The target is a RelE/ParE family toxin of a type II toxin-antitoxin system, from Burkholderiales; the sequence may be one domain of it.

Target sequence: MSIKPMEGIWEVLLTETAEQDYIDIIRWTVQNFGEHQAKTYSLTLNLALATLEKSPNIIGAKQREELGARIYTLHVVRNGKKGRHIIVFCASERNTIEVLRLLHDSMDFESHL

Starting antibody Fv, with heavy and light chains each numbered sequentially from their own first residue: VH: EVQLVQSGPELKKPGASVKVSCKASGYVFTLHGINWVRQAPGQGLEWMGWIRVLSGTPTYADDFKGRFVFSLDTSVSTAYLQISSLKAEDTAVYYCERRSRDSNWGQGTLVTVSS VL: DIQVTQSPSSLSASVGDRVTITCITSTDIKKNLNWYQQKPGKVPKLLISGASELRPGVPSRFSGSGSGTDFTLTISSLQPEDVATYYCLQYYSGPLTFGQGTKVEIK

In silico complex, binder last:
Amino acid sequence: MSIKPMEGIWEVLLTETAEQDYIDIIRWTVQNFGEHQAKTYSLTLNLALATLEKSPNIIGAKQREELGARIYTLHVVRNGKKGRHIIVFCASERNTIEVLRLLHDSMDFESHL
Amino acid sequence: EVQLVQSGPELKKPGASVKVSCKASGYVFTLHGINWVRQAPGQGLEWMGWIRVLSGTPTYADDFKGRFVFSLDTSVSTAYLQISSLKAEDTAVYYCERRSRDSNWGQGTLVTVSS
Amino acid sequence: DIQVTQSPSSLSASVGDRVTITCITSTDIKKNLNWYQQKPGKVPKLLISGASELRPGVPSRFSGSGSGTDFTLTISSLQPEDVATYYCLQYYSGPLTFGQGTKVEIK
């Protein structure tokens, strides 16, 4: 990854589309699993996003050139288990992670169910 | 709609403390950092620093390390600026701003420090 | 720290005049510069982001240009409601740095 190394913490910014993805995920979780599970999963999503503040080069981030130049994905993980969503992001030279989308990885979950 | 509503004006004596609040609504509070910006009377805008709401981690510009403390209460979607040991030169309007591609500013809080 | 030098500090122009405000940065910031308008007694309003992207609802007489170290805000035909102080802000790296402002007045 050709990101300028800097001391300090990266800023994680969601695009308008990615923020709407977040809202939709939580709304869907409330509808299907209730408010308690939605709160729990929002904390899981927040932790995954917060780990990107440390570096875009964290374990589990994968470069996805087929999705575009400088596009990376990170699978949401909680307590060592894969969640159902993937963070799609890019990094800039100004220590900023731009989250483009939060996408459901239903094909990966379906292969395990 | 995104709104940042700040606490009302403060009149303080030197040596006192003040805590300015910035209550956010209309968005997912944890997904955006908060800038703090100072504007002394008749002066320009001065970036004080910001706080990452995801982690609660503040970053201060050099001139604001010490007496200025950023904090959060995510249960009420509120960011705070606390200024201790107030000096006359702290007299200013203090703004909170949501870190985003759009501009979302609080209405400002006038803090007046006078003997 | 990235220094931002804004000029002029003030100007006075007639309605209809073309007005140009300049910000120069001490290092290459690409296009990571915003322009704000602050009318007296009001909160700052973002006019232009990313050096040249006009924000929704901002009159088309406002434009921004530049990249690297030299940036310009232009008002093609000054109107009475444009009386304000204008600020640039670099956001390429911390600490974020405002220019010192340009006060625009009508003759």

Every structure and every outcome below is a prediction model's reading of the interface, not a laboratory measurement.

Problem: In the starting antibody, heavy tyrosine 27 to phenylalanine is made in CDR-H1. What does this substitution do?

Solution: The predicted effect is strongly negative, and the starting antibody remains the running best. Tyr27 makes only a slight contact with target Glu19, yet with Phe27 the model no longer places the antibody confidently on the target. The substitution removes just a hydroxyl, so that polar group probably matters, though the contacts don't show how.

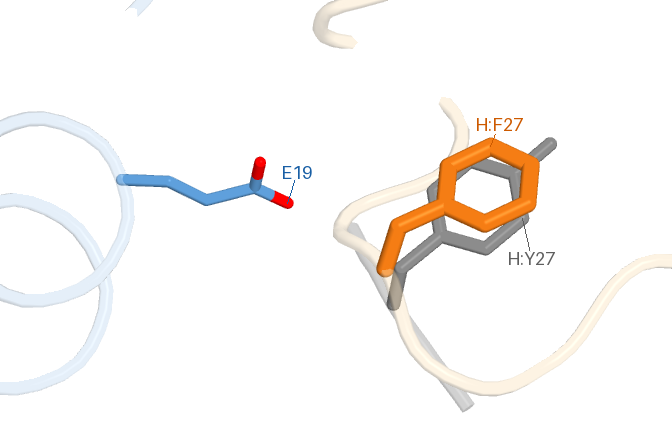
Close-up of heavy tyrosine 27 to phenylalanine, with the old side chain gray, the new one orange and target Glu19 blue. Only one of the repeated predictions is pictured each time, with dashes for its possible hydrogen bonds; the description keeps to bonds found in a majority of the models.

Problem: Two CDR-H2 substitutions now enter the running best together: heavy serine 55 to threonine and heavy threonine 57 to isoleucine. Is the pair tolerated?

Solution: No; the pair is computed to be highly unfavorable and is dropped. Ser55 starts with a hydrogen bond to target Glu53, while Thr57 has no lasting contact. In the mutant the binding pose is uncertain, so neither new side chain can be assigned a contact. The extra bulk at position 55 may disturb the hydrogen bond, but this mutant can't separate the two substitutions.

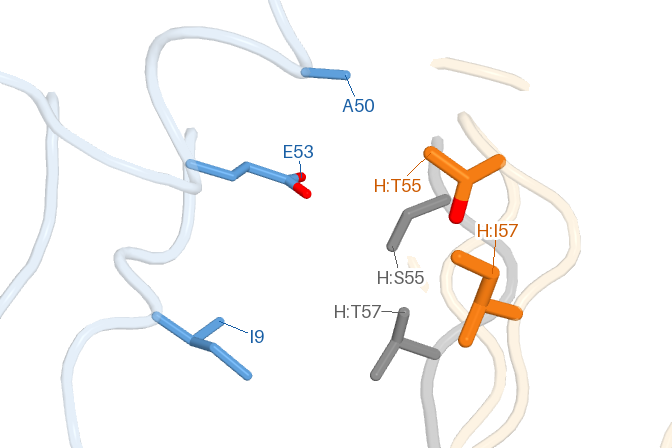
Close-up of heavy serine 55 to threonine and heavy threonine 57 to isoleucine, with target Ile9, Ala50 and Glu53.

Problem: Heavy position 27 is changed again in the running best, this time tyrosine 27 to histidine. Does a polar ring serve here?

Solution: The predicted effect is strongly negative, so Tyr27 stays. Its light touch on target Glu19 gives way to a model without a trustworthy pose. Histidine is polar but smaller than tyrosine and lacks its phenol group. Taken with the phenylalanine mutant, this suggests that neither a ring alone nor a polar ring is enough.

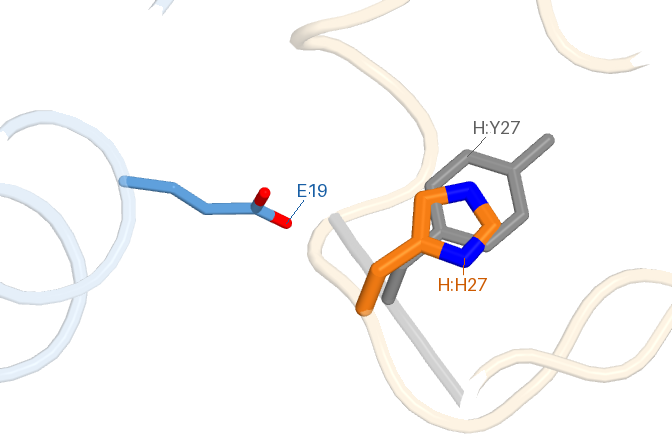
Close-up of heavy tyrosine 27 to histidine, with target Glu19.

Problem: The next mutant of the running best combines heavy tyrosine 27 to aspartate in CDR-H1 with heavy arginine 101 to methionine in CDR-H3. How does it fare?

Solution: This combination is computed to be highly unfavorable, and neither substitution is kept. Tyr27 lightly touches target Glu19, and Arg101 lightly touches target Thr15 and Glu98; afterward the model offers no reliable placement for either. Aspartate brings a negative charge near Glu19, a likely source of repulsion, and methionine gives up a positive charge near Glu98. The two effects remain entangled.

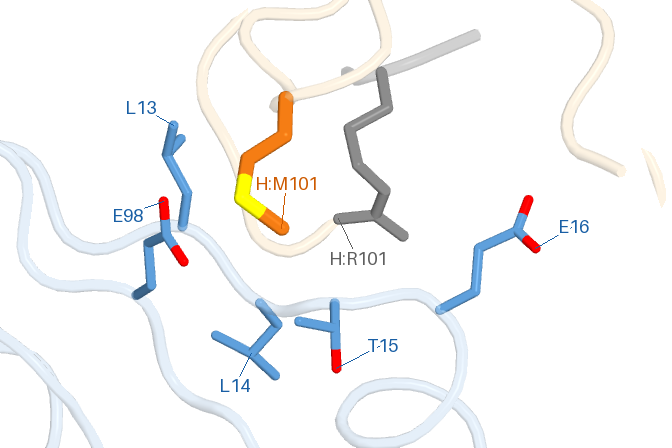
Close-up of heavy arginine 101 to methionine, with target Leu13, Leu14, Thr15, Glu16 and Glu98.

Problem: Attention moves to the light chain, where tyrosine 91 to tryptophan is made in CDR-L3 of the running best. Does a larger aromatic side chain help?

Solution: The predicted effect is strongly negative, and Tyr91 is retained. Tyr91 packs against target Arg94, whereas Trp91 only grazes target Thr96. Nearby, light Asn32 loses its hydrogen bond to Arg94, and heavy Asp102 ends up close to target Glu16, which carries the same charge. Tryptophan's greater size probably unsettles this part of the interface.

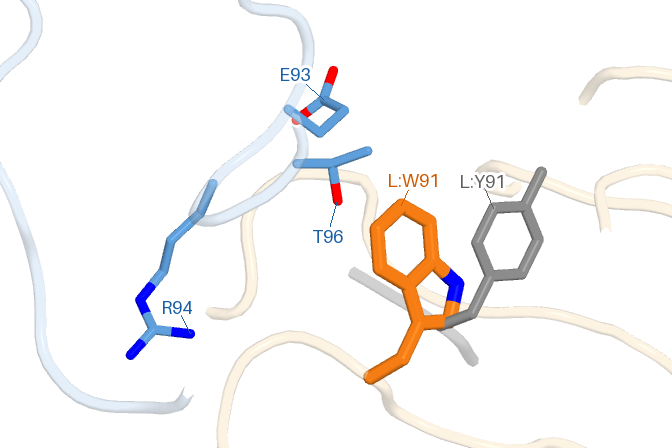
Close-up of light tyrosine 91 to tryptophan, with target Glu93, Arg94 and Thr96.

Problem: Light proline 95 to leucine is also in CDR-L3, and is made in the running best. What follows?

Solution: The predicted effect is positive, and this mutant becomes the running best. Neither Pro95 nor Leu95 has a steady contact with the target, and light Tyr91 even loses its packing on target Arg94. The contacts therefore don't explain the gain. Proline is unusually rigid, so a change in the loop itself is possible.

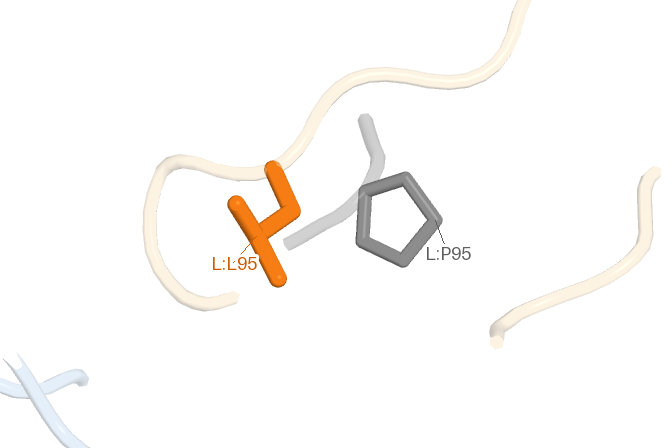
Close-up of light proline 95 to leucine, with no target residue close enough to be drawn.

Problem: With Leu95 in place, light tyrosine 92 to alanine trims another CDR-L3 side chain. How much is lost?

Solution: Essentially nothing: the predicted effect is neutral, and Tyr92 stays. It packs on target Arg94, and Ala92 retains only a faint contact there. An aromatic ring can lie well against arginine, but here that packing seems to add little to the predicted binding.

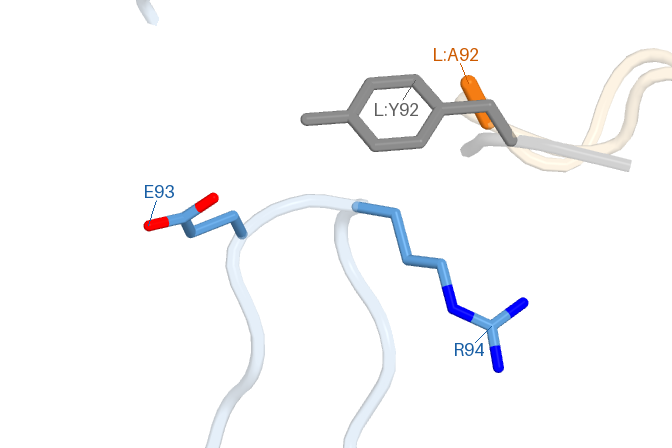
Close-up of light tyrosine 92 to alanine, with target Glu93 and Arg94.

Problem: Light tyrosine 91 to phenylalanine revisits an earlier position, now in the running best with Leu95. Is the hydroxyl needed?

Solution: Apparently not, as the substitution is computed to be neither favorable nor unfavorable; the running best keeps Tyr91. In this background Tyr91 just brushes target Arg94, and Phe91 has no lasting contact. Phenylalanine is close to tyrosine in size, which may be why it is tolerated where tryptophan is not.

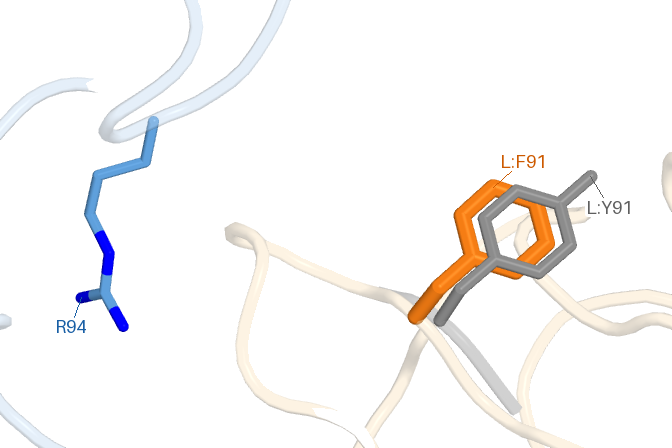
Close-up of light tyrosine 91 to phenylalanine, with target Arg94.

Problem: Heavy tryptophan 50 to threonine replaces a large CDR-H2 side chain in the running best. Can a small polar one stand in?

Solution: The answer is a strongly negative predicted effect, so Trp50 remains. Trp50 packs on target Glu11, and Thr50 makes no steady contact. Heavy Arg99 gains packing on Glu11, but that doesn't rescue the mutant. Threonine is probably too small to fill the space the tryptophan occupies.

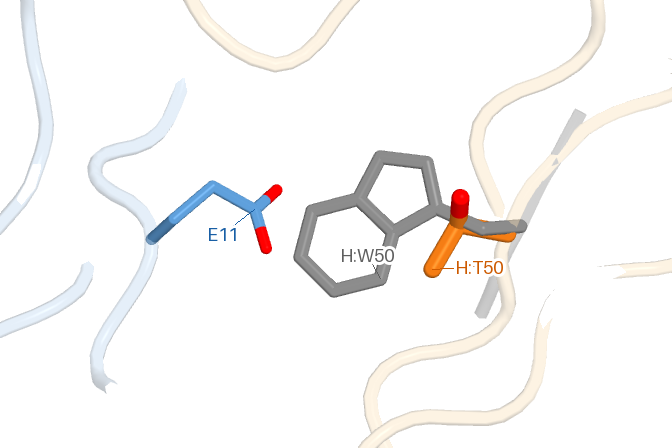
Close-up of heavy tryptophan 50 to threonine, with target Glu11.

Problem: Light glycine 94 to glutamine adds a side chain to CDR-L3 of the running best. What does it do there?

Solution: This substitution is computed to be favorable, and Gln94 joins Leu95 in the running best. Gly94 barely meets target Glu11. The Gln94 side chain hydrogen-bonds to the backbone of target Ile9 and Asn95 and packs on Glu11. A long, polar, uncharged side chain likely suits this spot because it can reach backbone groups without bringing a negative charge to Glu11.

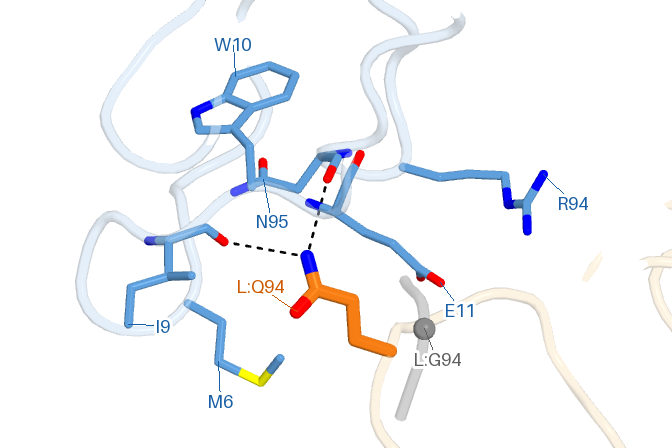
Close-up of light glycine 94 to glutamine, with target Met6, Ile9, Trp10, Glu11, Arg94 and Asn95.

Problem: In CDR-L2 of the running best, light glutamate 53 to threonine removes a negative charge. Does the interface respond?

Solution: The predicted effect is neutral, and Glu53 of the light chain stays. Neither it nor Thr53 has a steady target contact, so the position probably lies too far from the target for this loss of charge to matter.

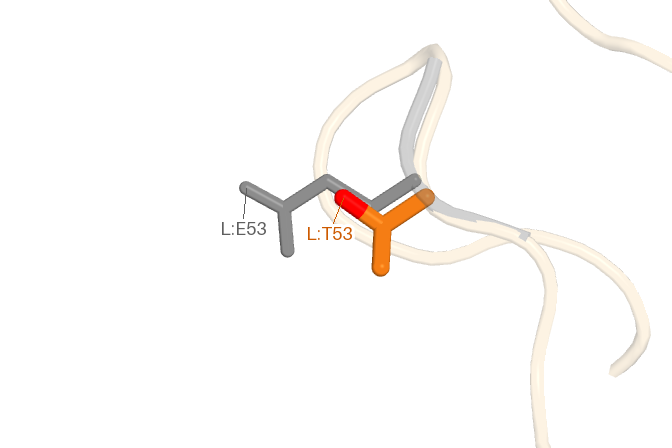
Close-up of light glutamate 53 to threonine, with no target residue close enough to be drawn.

Problem: Heavy arginine 52 to leucine exchanges a charged CDR-H2 side chain for a greasy one in the running best. Is packing alone enough?

Solution: It seems not: the substitution is computed to be unfavorable, and Arg52 is kept. Both side chains pack on target Ile9 and Glu53. Heavy Leu54 gains packing on Glu53, while light Gln94 loses its packing on target Glu11. The likeliest cost is the missing positive charge beside Glu53.

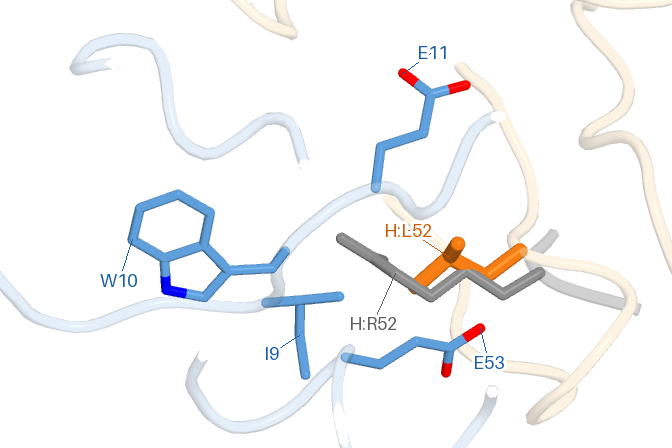
Close-up of heavy arginine 52 to leucine, with target Ile9, Trp10, Glu11 and Glu53.

Problem: Heavy threonine 30 to leucine puts a greasy side chain into CDR-H1 of the running best. What is the result?

Solution: The predicted effect is negative, and Thr30 remains. Its hydrogen bond to target Asn46 is reduced to a slight touch by Leu30. Light Lys30 gains a salt bridge with target Glu93, but the mutant still falls short. Leucine can't hydrogen-bond through its side chain, which plausibly accounts for the loss.

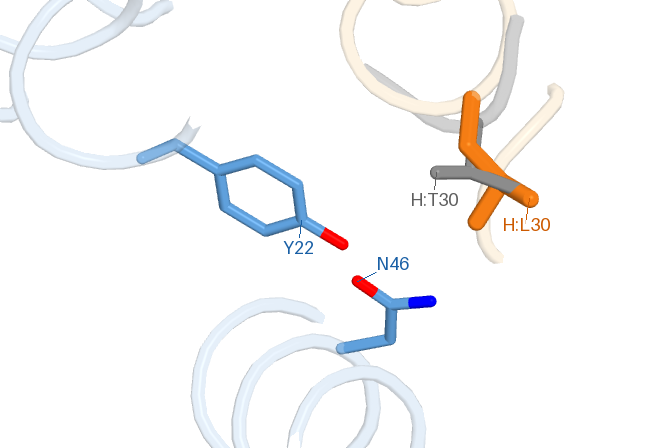
Close-up of heavy threonine 30 to leucine, with target Tyr22 and Asn46.

Problem: One mutant of the running best pairs heavy valine 53 to threonine in CDR-H2 with light asparagine 32 to isoleucine in CDR-L1. Does the pair pay off?

Solution: Together they are computed to be favorable, and both are carried forward. Heavy position 53 lacks a steady target contact before and after. Light Asn32 barely reaches target Arg94, while Ile32 packs on it; heavy His32 also gains packing on target Glu19. Ile32 may help by covering the carbon chain of Arg94, but the pair isn't separated, so the credit stays shared.

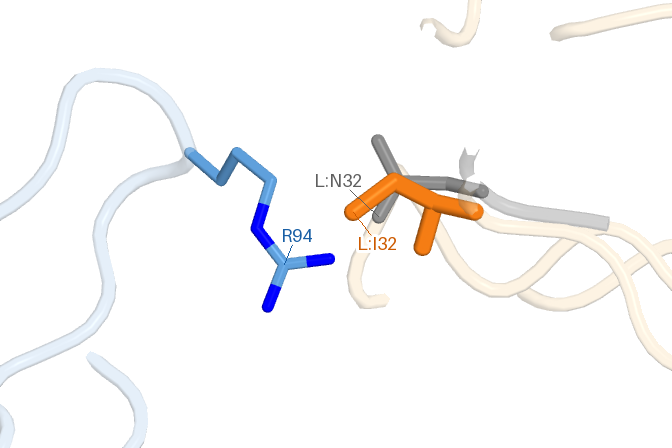
Close-up of light asparagine 32 to isoleucine, with target Arg94.

Problem: Light isoleucine 32 to tyrosine is tested in the updated running best. Does an aromatic ring do better against the same neighbor?

Solution: No difference emerges; the predicted effect is neutral, and Ile32 stays. Both side chains pack on target Arg94. The position probably accepts either a greasy or an aromatic side chain that can lie along the arginine.

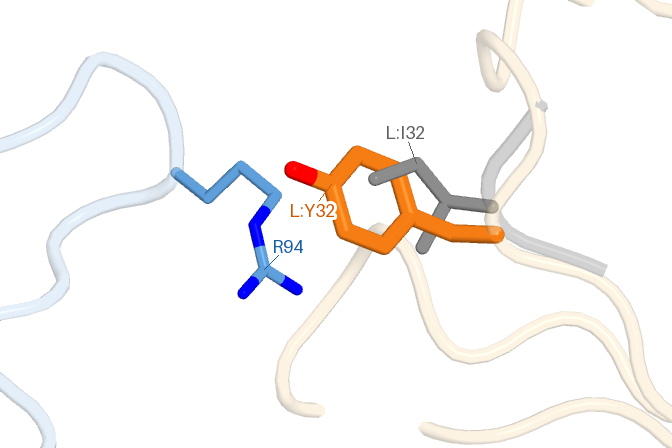
Close-up of light isoleucine 32 to tyrosine, with target Arg94.

Problem: Heavy threonine 57 to isoleucine, seen earlier as half of a pair, is now made alone in the running best. What does it do by itself?

Solution: It is computed to be neither favorable nor unfavorable, and Thr57 is kept. Thr57 lightly touches target Ile9 and Glu53; Ile57 retains only the touch on Ile9. Such marginal contacts probably carry little weight. This hints that serine 55 to threonine did the damage in the earlier pair, although the background has changed since then.

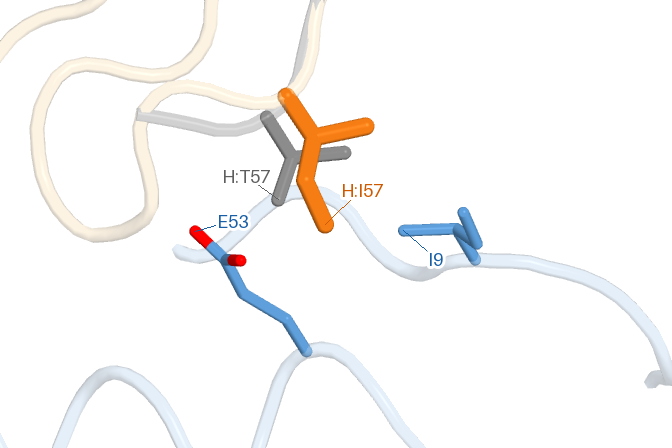
Close-up of heavy threonine 57 to isoleucine, with target Ile9 and Glu53.

The overall best is the running best at this point, carrying light Leu95, Gln94 and Ile32 and heavy Thr53. It is predicted to be far better than the starting antibody, with a confident interface: VH: EVQLVQSGPELKKPGASVKVSCKASGYVFTLHGINWVRQAPGQGLEWMGWIRTLSGTPTYADDFKGRFVFSLDTSVSTAYLQISSLKAEDTAVYYCERRSRDSNWGQGTLVTVSS VL: DIQVTQSPSSLSASVGDRVTITCITSTDIKKILNWYQQKPGKVPKLLISGASELRPGVPSRFSGSGSGTDFTLTISSLQPEDVATYYCLQYYSQLLTFGQGTKVEIK

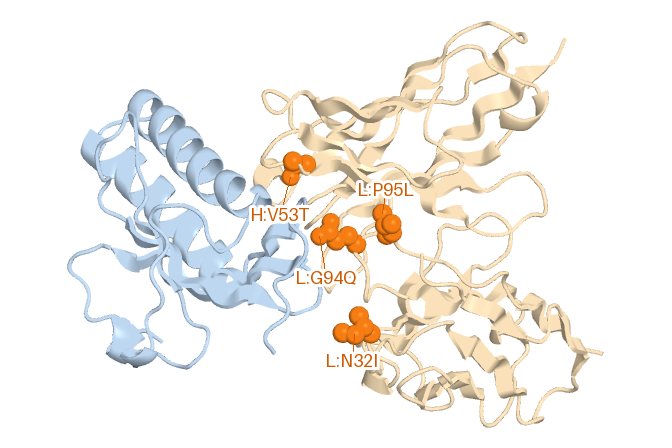
The whole final complex, with the target pale blue, the binder pale orange and the side chains that differ from the start shown as orange spheres.

What does this target want from a binder? The predictions favor a heavy chain that answers its acidic residues and its greasy helix surface. Tyr27 should stay, since phenylalanine and histidine each fail alone, and aspartate fails in a pair. Trp50 supplies bulk against target Glu11, Arg52 a positive charge near Glu53, and Thr30 a hydrogen bond to Asn46. Ser55 bonds to Glu53 and is best left alone, though its only test came in a pair. Heavy Leu31 and Leu54 pack on the helices, His32 bonds to Glu19, and Arg99 forms a salt bridge with Glu11; these four look important but are untested.

On the light chain, position 94 favors a long polar side chain, and position 32 accepts isoleucine or tyrosine against Arg94. Leucine is favored over proline at 95 for reasons the contacts leave open. Position 91 tolerates phenylalanine but not the larger tryptophan, and Tyr92 can be trimmed with little predicted cost. The main things to avoid are shrinking Trp50, trading Arg52 or Thr30 for a greasy side chain, and adding negative charge beside the target's glutamates.